# Substitutions in a minibinder against the benzoate 1,2-dioxygenase beta subunit

The target was the beta subunit of benzoate 1,2-dioxygenase from Burkholderiales.

Target sequence: MDEARRRLAGELVAREAQLLDERAWDTWLALYEDDAQFWVPTWRDEAELTQDPSQELSFMYLAGRKMLAERVFRITSGRSAASLPLPRTNHLVTGLLVTATGADSVVVHSAWSSHVYAHKDASLTTYTGRYEHVLAWSGDAFRIRRKKIILINDRLASQVDFFYL

Starting binder sequence: MDLYRRADKILREVRKFIKAANENPSSFSFKDIKELASKLEELIQLKKEAEESGEFSEENFKVLDKMIRELKRLLVKMFKRNR

In silico complex, binder last:
């Protein structure tokens, strides 16, 4: 794999997280392929994640950029009461490992945490785990084919929104 | 997440049952039909609990509904075959 492409893959993963914290929704959405998946599996047991979001449950599964755009619309239009006022977020991503998976595709594995500050009760919640980003080369840039967010939690105290992740 | 783990466990058990029934339908008895009906009831109850909790997404309810429909279809087939 080209070293320049490896660097661009890592930068995209970092940039994706930064765009969420900046609330740069349109720029964030543009990173995703039309048919991209945004997926947070659940844990089957102590060791295994769910594997098939069509047959098993997910904490979140958004198939296609249109579904992501719908989620963005919900938080920007004020139609989701749970999203207002919008929590502030800080995403930390580290330990990036890039692996070629085809002539024009890579997987980036990383460790991740986010801190979510809810204005309503001044609470600070941490989410943490690992990312798997499947990236596809478009000729001049990578796009996200799948973002998989592996939470260390097998239970959630409250509903999680996409931009926490 | 007690509700998510319970749901995933039941879905796995149901999938195994459906696979076994499809692969070897002649091996199924009236006892198996009763077990299938019990699993269907369990899924319906779990769906009701998930509706009350508000924890599940629309996508998760689609997964539950699909499995409930498949179980109902299998149950009908097994009753017809065992008459």
């Amino acid at each position: 794999m080209d070293e320049a492409r490896r660097r661009l893959a890592g930068e995209l993963v970092a940039r994706e997280a930064q765009l969420l914290d900046e609330r740069a929704w349109d720029t964030w959405l543009a990173l995703y392929e039309d048919d991209a998946q945004f997926w947070v599996p659940t844990w089957r047991d102590e060791a295994e994640l769910t594997q098939d979001p069509s047959q098993e449950l997910s904490f979140m599964y958004l198939a296609g950029r249109k579904m992501l755009a719908e989620r963005v619309f919900r938080i920007t239009s004020g139609r989701s009461a749970a999203s207002l006022p919008l929590p502030r977020t800080n995403h930390l991503v580290t330990g990036l490992l890039v692996t070629a998976t085809g002539a024009d595709s890579v997987v980036v594995h990383s460790a991740w945490s986010s801190h979510v500050y809810a204005h309503k009760d001044a609470s600070l919640t941490t989410y943490t785990g690992r990312y798997e980003h499947v990236l596809a080369w478009s000729g001049d840039a990578f796009r996200i084919r799948r973002k998989k967010i592996i939470l260390i939690n097998d239970r959630l105290a409250s509903q999680v929104d996409f931009f926490y992740l | 997440m007690d509700l998510y783990r319970r749901a995933d466990k039941i879905l796995r058990e149901v999938r195994k049952f459906i696979k076994a029934a499809n692969e070897n339908p002649s091996s199924f008895s009236f006892k198996d039909i009763k077990e299938l009906a019990s699993k269907l009831e369990e899924l319906i109850q779990l769906k009701k609990e998930a509706e009350e909790s508000g924890e599940f997404s629309e996508e998760n309810f689609k997964v539950l509904d699909k499995m409930i429909r498949e179980l109902k279809r299998l149950l009908v087939k097994m009753f017809k075959r065992n008459r």

Binding was never measured, and all structures and outcomes described here were computed predictions.

## Helices 1 and 3 and the binder's loops

The first mutant carried A7R in helix 1 of the binder, where alanine had packed against target L57. Relative to the parent sequence (the best design so far), its predicted effect was to reduce binding. The mutant could not be placed on the target with confidence, so its contacts were unknown. A long, charged side chain may have been hard to accommodate beside the leucine, and the substitution was discarded.

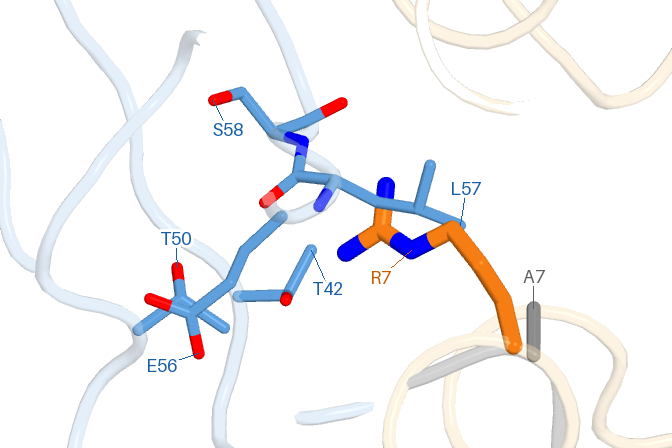
A7R laid onto the earlier design's pose near target T42, T50, E56, L57 and S58, with the old side chain gray, the new one orange and target residues blue. Throughout, dashed lines are the polar contacts of just the one model drawn; some don't hold up in repeat predictions, and the text doesn't count them.

In helix 3, E59H replaced a binder glutamate that had only grazed target Y61, L62 and M67. The substitution appeared to help predicted binding. Histidine formed a hydrogen bond to the backbone of target P53 and packed against Y61. Its ring, both polar and aromatic, probably suited a site that offered a backbone partner next to a tyrosine. This mutant became the parent sequence.

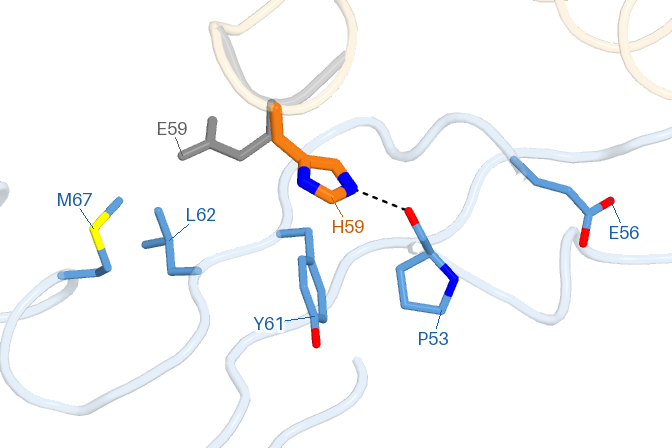
E59H with target P53, E56, Y61, L62 and M67.

R15E reversed the charge of a helix 1 arginine that had packed on target Q55 and hydrogen-bonded to both its backbone and its side chain. Predicted binding after R15E was weaker, and the arginine was kept. Glutamate made only marginal contact with Q55. The likely reason was that a carboxylate cannot donate hydrogen bonds as arginine does, and the nearby target E56 may also have disfavored a negative charge.

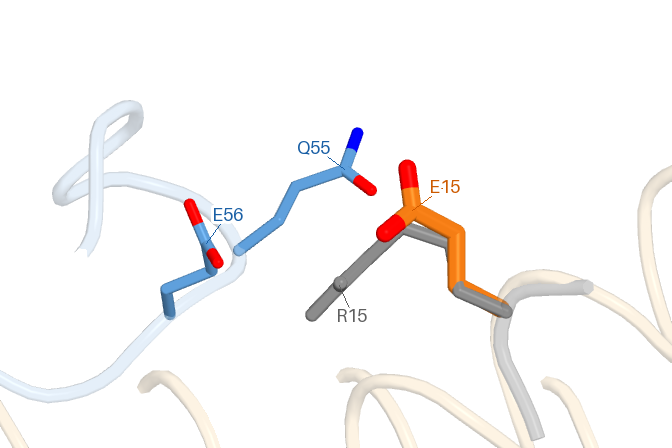
R15E with target Q55 and E56.

S29T altered a binder loop residue that had no persistent contact with the target. When it was tried, binding held steady in the model. Threonine also stayed clear of the target, as expected for a conservative change away from the interface, and the substitution was not carried forward.

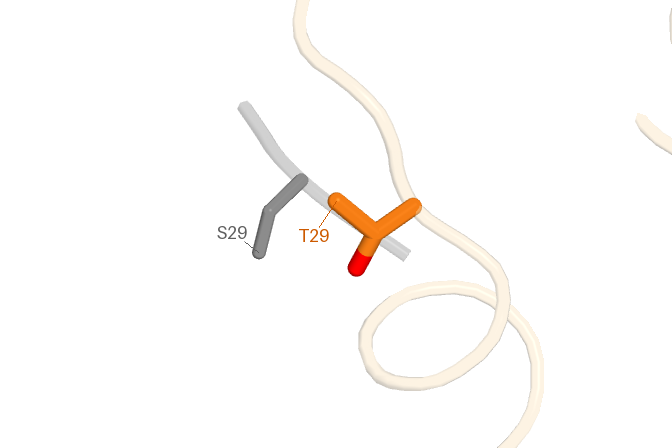
S29T, with no target residue close enough to be drawn.

R15Q placed a neutral amide at the binder position where arginine had packed on and hydrogen-bonded to target Q55. This did essentially nothing to predicted binding, and the parent sequence was unchanged. Glutamine kept only the hydrogen bond to the Q55 backbone, while binder D8 gained packing against target R44. Together with R15E, this suggested that position 15 benefited from a hydrogen-bond donor but did not need a positive charge.

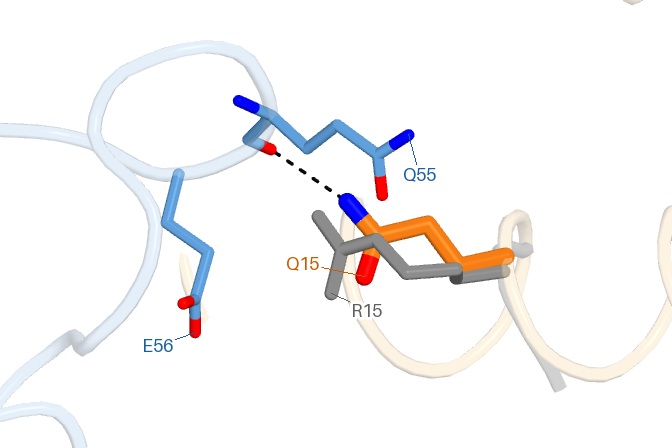
R15Q with target Q55 and E56.

The next mutant combined E55P and N60D. Binder E55, in a loop, had brushed target Q159, while N60 in helix 3 had packed on target L57 and hydrogen-bonded to the backbone of S58. The pair seemed to hurt predicted binding and was dropped. Aspartate kept the contacts of N60, proline lightly touched target L156 and Q159, and binder E58 gained a salt bridge with target R74. These contacts did not explain the loss. A stiffened loop or a charge beside L57 could have been responsible, but the substitutions were not tested separately.

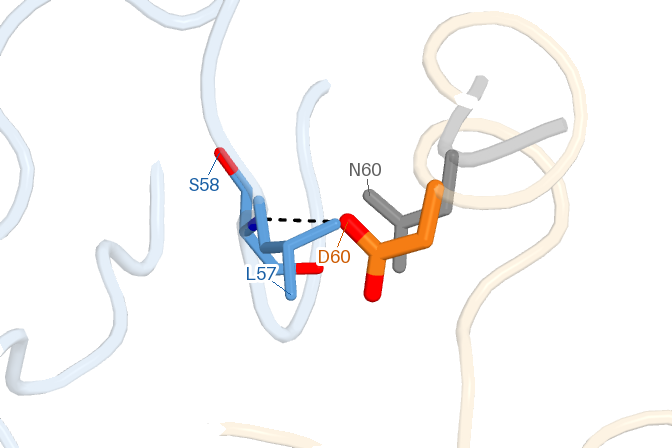
N60D with target L57 and S58.

## The face opposite target Q55, E56 and L57

A7G and R83A were introduced together, removing the binder methyl group that had packed on target L57 and shortening a C-terminal residue with no lasting target contact. Predicted binding after these substitutions was far stronger, and both entered the parent sequence. G7 made only faint contact with L57, and A83 stayed off the target, so no new contact at either position accounted for the gain. Glycine may have let helix 1 settle more comfortably around L57, which would also fit the result for A7R. Neither substitution was tested alone, however, so the credit belonged to the pair.

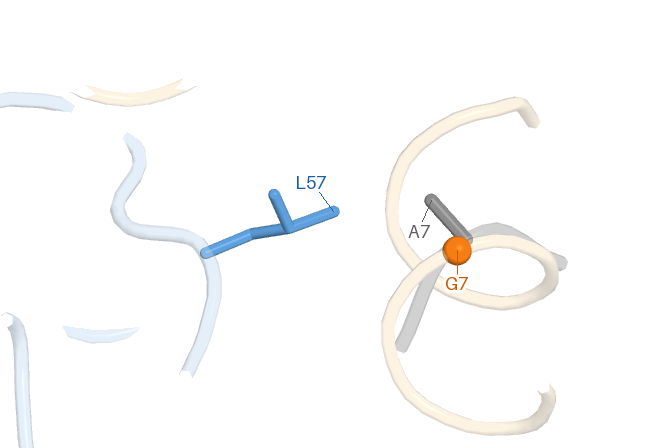
A7G with target L57.

V63W enlarged a helix 3 residue of the binder that had packed against target Q55 and E56. With tryptophan in place, binding dropped sharply in the model, and valine was retained. W63 packed on Q55 and hydrogen-bonded to its backbone, but no longer packed on E56. The indole was probably too bulky to sit well against this target loop, at a cost that the new hydrogen bond could not offset.

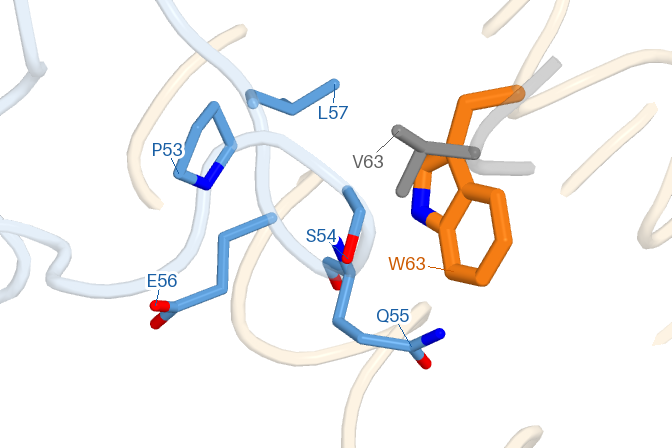
V63W with target P53, S54, Q55, E56 and L57.

Another mutant paired L11E with R15Q in helix 1. Binder L11 had packed on target L57, and R15 had made its hydrogen bonds and packing with target Q55. Their predicted effect was to reduce binding greatly relative to the parent sequence, which was kept. E11 lay close to the like charge of target E56, and Q15 had no stable contact. Binder Y4 and D8 both lost their packing on L57, and D8 also lost its hydrogen bond to that residue's backbone. In exchange, binder R12 bonded to the backbone of target R44, and V63 packed on L57. Because R15Q alone had been neutral in an earlier parent sequence, L11E was the likelier cause, replacing a hydrophobic contact with charge repulsion.

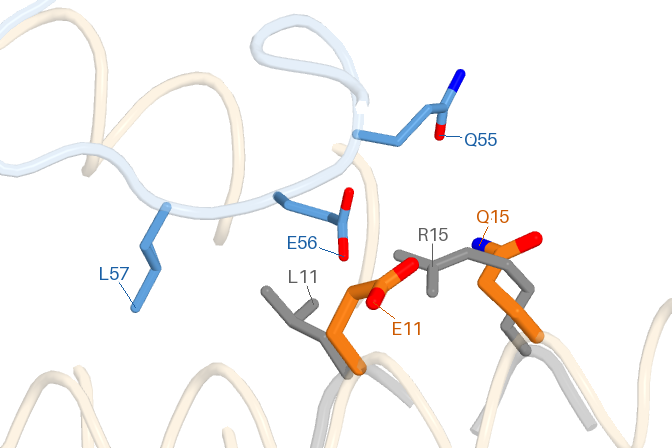
L11E and R15Q with target Q55, E56 and L57.

D8E and R15K each preserved the charge of a binder residue. D8 had hydrogen-bonded to target T42 and the L57 backbone and packed on L57, while R15 had engaged target Q55. The combination appeared to hurt predicted binding and was set aside. E8 kept the contacts of aspartate and added packing on target T50, but its carboxylate came close to that of target E56. K15 only skimmed Q55 and E56. Either the repulsion or the lost bonds to Q55 could have contributed, evidently outweighing any benefit from binder R12 no longer lying near the like charge of target R44.

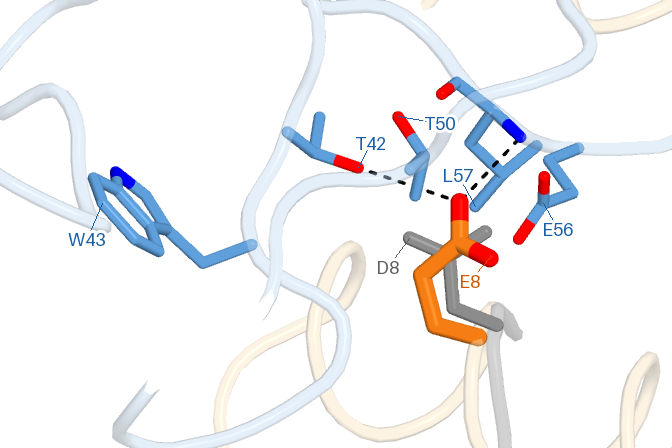
D8E with target T42, W43, T50, E56 and L57.

## The side facing target R44 and R155, and the periphery

R12Y replaced a helix 1 arginine of the binder that had packed against target R44, placing like charges close together. Predicted binding after R12Y was stronger, and the mutant became the parent sequence. Tyrosine still packed on R44, and binder D8 gained packing there too. The improvement probably reflected relief of the repulsion, perhaps helped by the favorable contact that an aromatic ring can make with arginine.

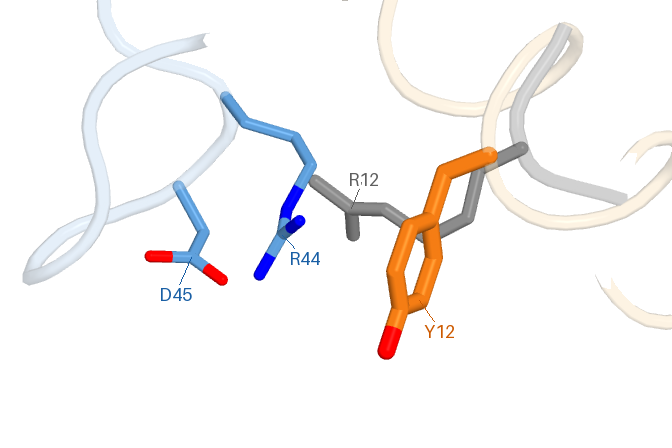
R12Y with target R44 and D45.

D8N neutralized the binder aspartate, which by then packed on target R44, T50 and L57 and hydrogen-bonded to T42 and the L57 backbone. In the model, binding held steady, so the parent sequence remained as it was. Asparagine preserved the hydrogen bonds and the L57 packing, but neither it nor binder Y12 packed on R44. Binder Y4 exchanged its contact with target L57 for one with S58, and V63 picked up L57. Hydrogen bonding from a short side chain thus seemed to matter more at position 8 than charge did.

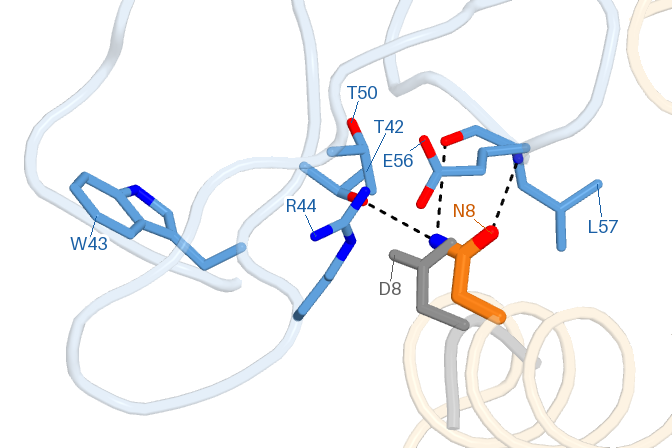
D8N with target T42, W43, R44, T50, E56 and L57.

D2S was combined with K80R. Near the binder's N-terminus, D2 had packed on target R155 and formed a salt bridge with it, whereas K80 in helix 3 had no regular target contact. The pair did essentially nothing to predicted binding and was not adopted. Serine still packed on R155 without the salt bridge, and R80 remained away from the target. Binder R15 lost its hydrogen bond to the side chain of target Q55 but gained packing on E56. The salt bridge therefore appeared dispensable, perhaps because water competes well for charges at the edge of an interface.

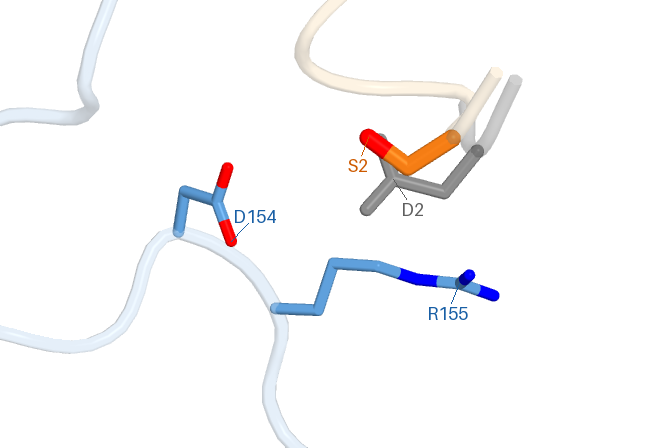
D2S with target D154 and R155.

R5D and D8N were then made together in helix 1. Binder R5 had hydrogen-bonded to the backbone of target W43, packed on D45 and formed a salt bridge with D154, while D8 had contacted target T42, R44, T50 and L57. This mutant seemed to hurt predicted binding and was discarded. D5 was left with only slight contact with W43, whereas N8 kept its hydrogen bonds and L57 packing. Binder Y12 came off target R44, and V63 gained packing on target S54. Since D8N alone had been neutral in the same parent sequence, the loss pointed to R5D, which removed a positive charge from an acidic patch.

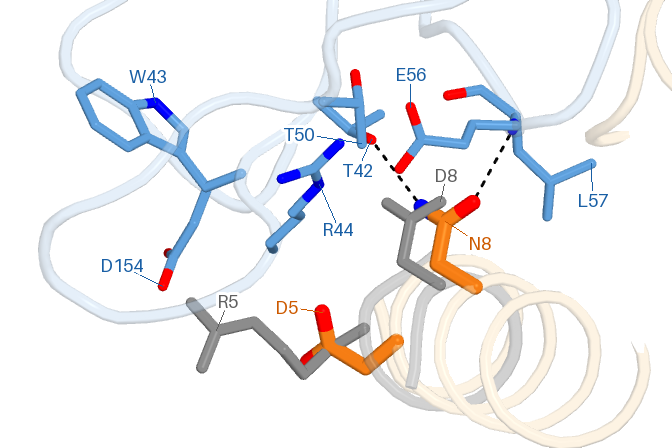
D8N and R5D with target T42, W43, R44, T50, E56, L57 and D154.

R5D was also paired with K47Y. Binder R5 had engaged target W43, D45 and D154, while K47 in helix 2 had made no sustained contact. Predicted binding after these substitutions was weaker, and neither was kept. D5 merely grazed target R155, and Y47 stayed off the target. Binder D8 lost its hydrogen bond to the backbone of target L57, although R15 gained packing on E56. An effect of K47Y could not be excluded, but the shared R5D was the simplest explanation for both this mutant and the previous one.

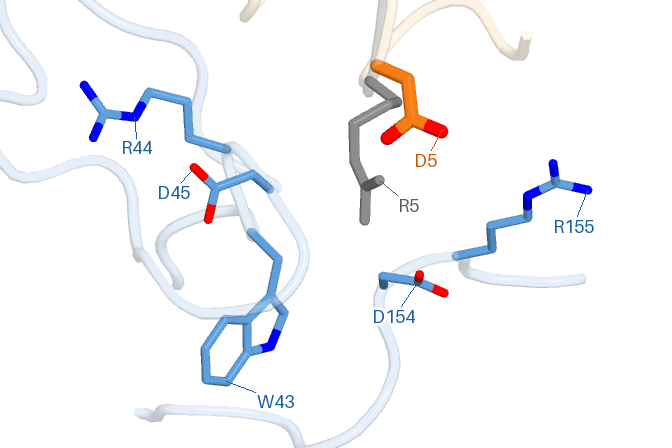
R5D with target W43, R44, D45, D154 and R155.

I10L in helix 1 and Q45A in helix 2 changed binder residues that had no consistent target contact. With both in place, binding held steady in the model, and the parent sequence was retained. Neither new side chain engaged the target, although binder R5 gained packing on target R44. Both positions probably tolerated these modest changes because they lay outside the binding surface.

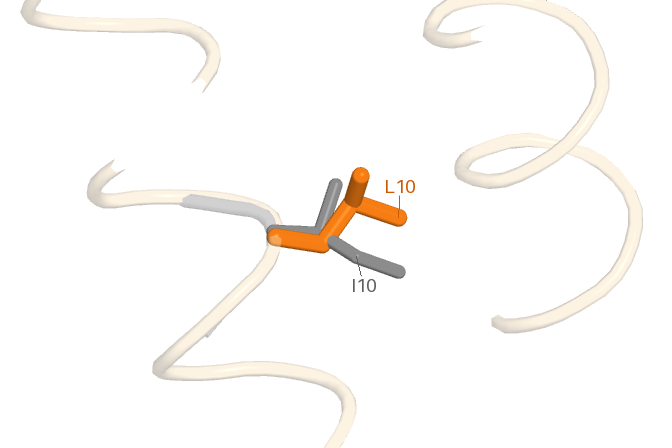
I10L, with no target residue close enough to be drawn.

## The interface as a whole

The best design carried A7G, R12Y, E59H and R83A. It was predicted to bind far better than the starting sequence, and its interface was modelled with confidence.

Final binder sequence: MDLYRRGDKILYEVRKFIKAANENPSSFSFKDIKELASKLEELIQLKKEAEESGEFSEHNFKVLDKMIRELKRLLVKMFKRNA

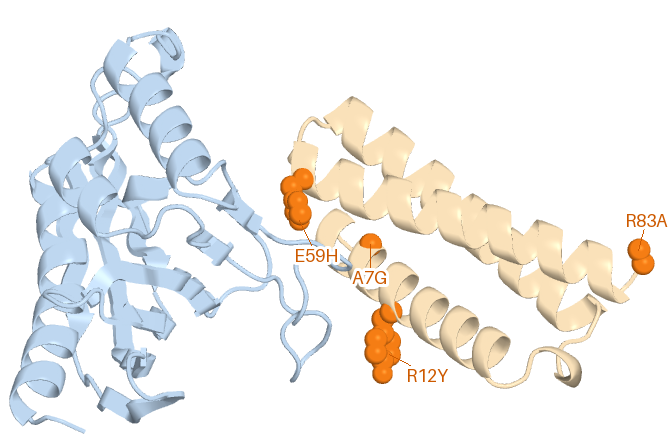
The final complex, with the target pale blue, the binder pale orange and the side chains that differ from the start shown as orange spheres.

The predictions favored a binder that surrounded target L57 with the largely hydrophobic set of Y4, L11, F56, N60 and L64, although several of these positions were never varied. Nearby, they favored very little bulk at binder position 7, where glycine arrived together with R83A, and a compact valine at position 63. Polar contacts were best made by a short aspartate or asparagine at position 8, for target T42 and the L57 backbone, and by arginine or glutamine at position 15, for the Q55 backbone. Arginine at position 5 suited target D45 and D154, tyrosine at position 12 suited target R44, and histidine at position 59 suited target P53 and Y61.

The predictions disfavored arginine at binder position 7, tryptophan at position 63 and a positive charge at position 12 facing target R44. They also argued against acidic side chains at position 5 and against glutamate near target E56, at position 15 and probably at positions 11 and 8, although only the case of position 15 was tested in isolation.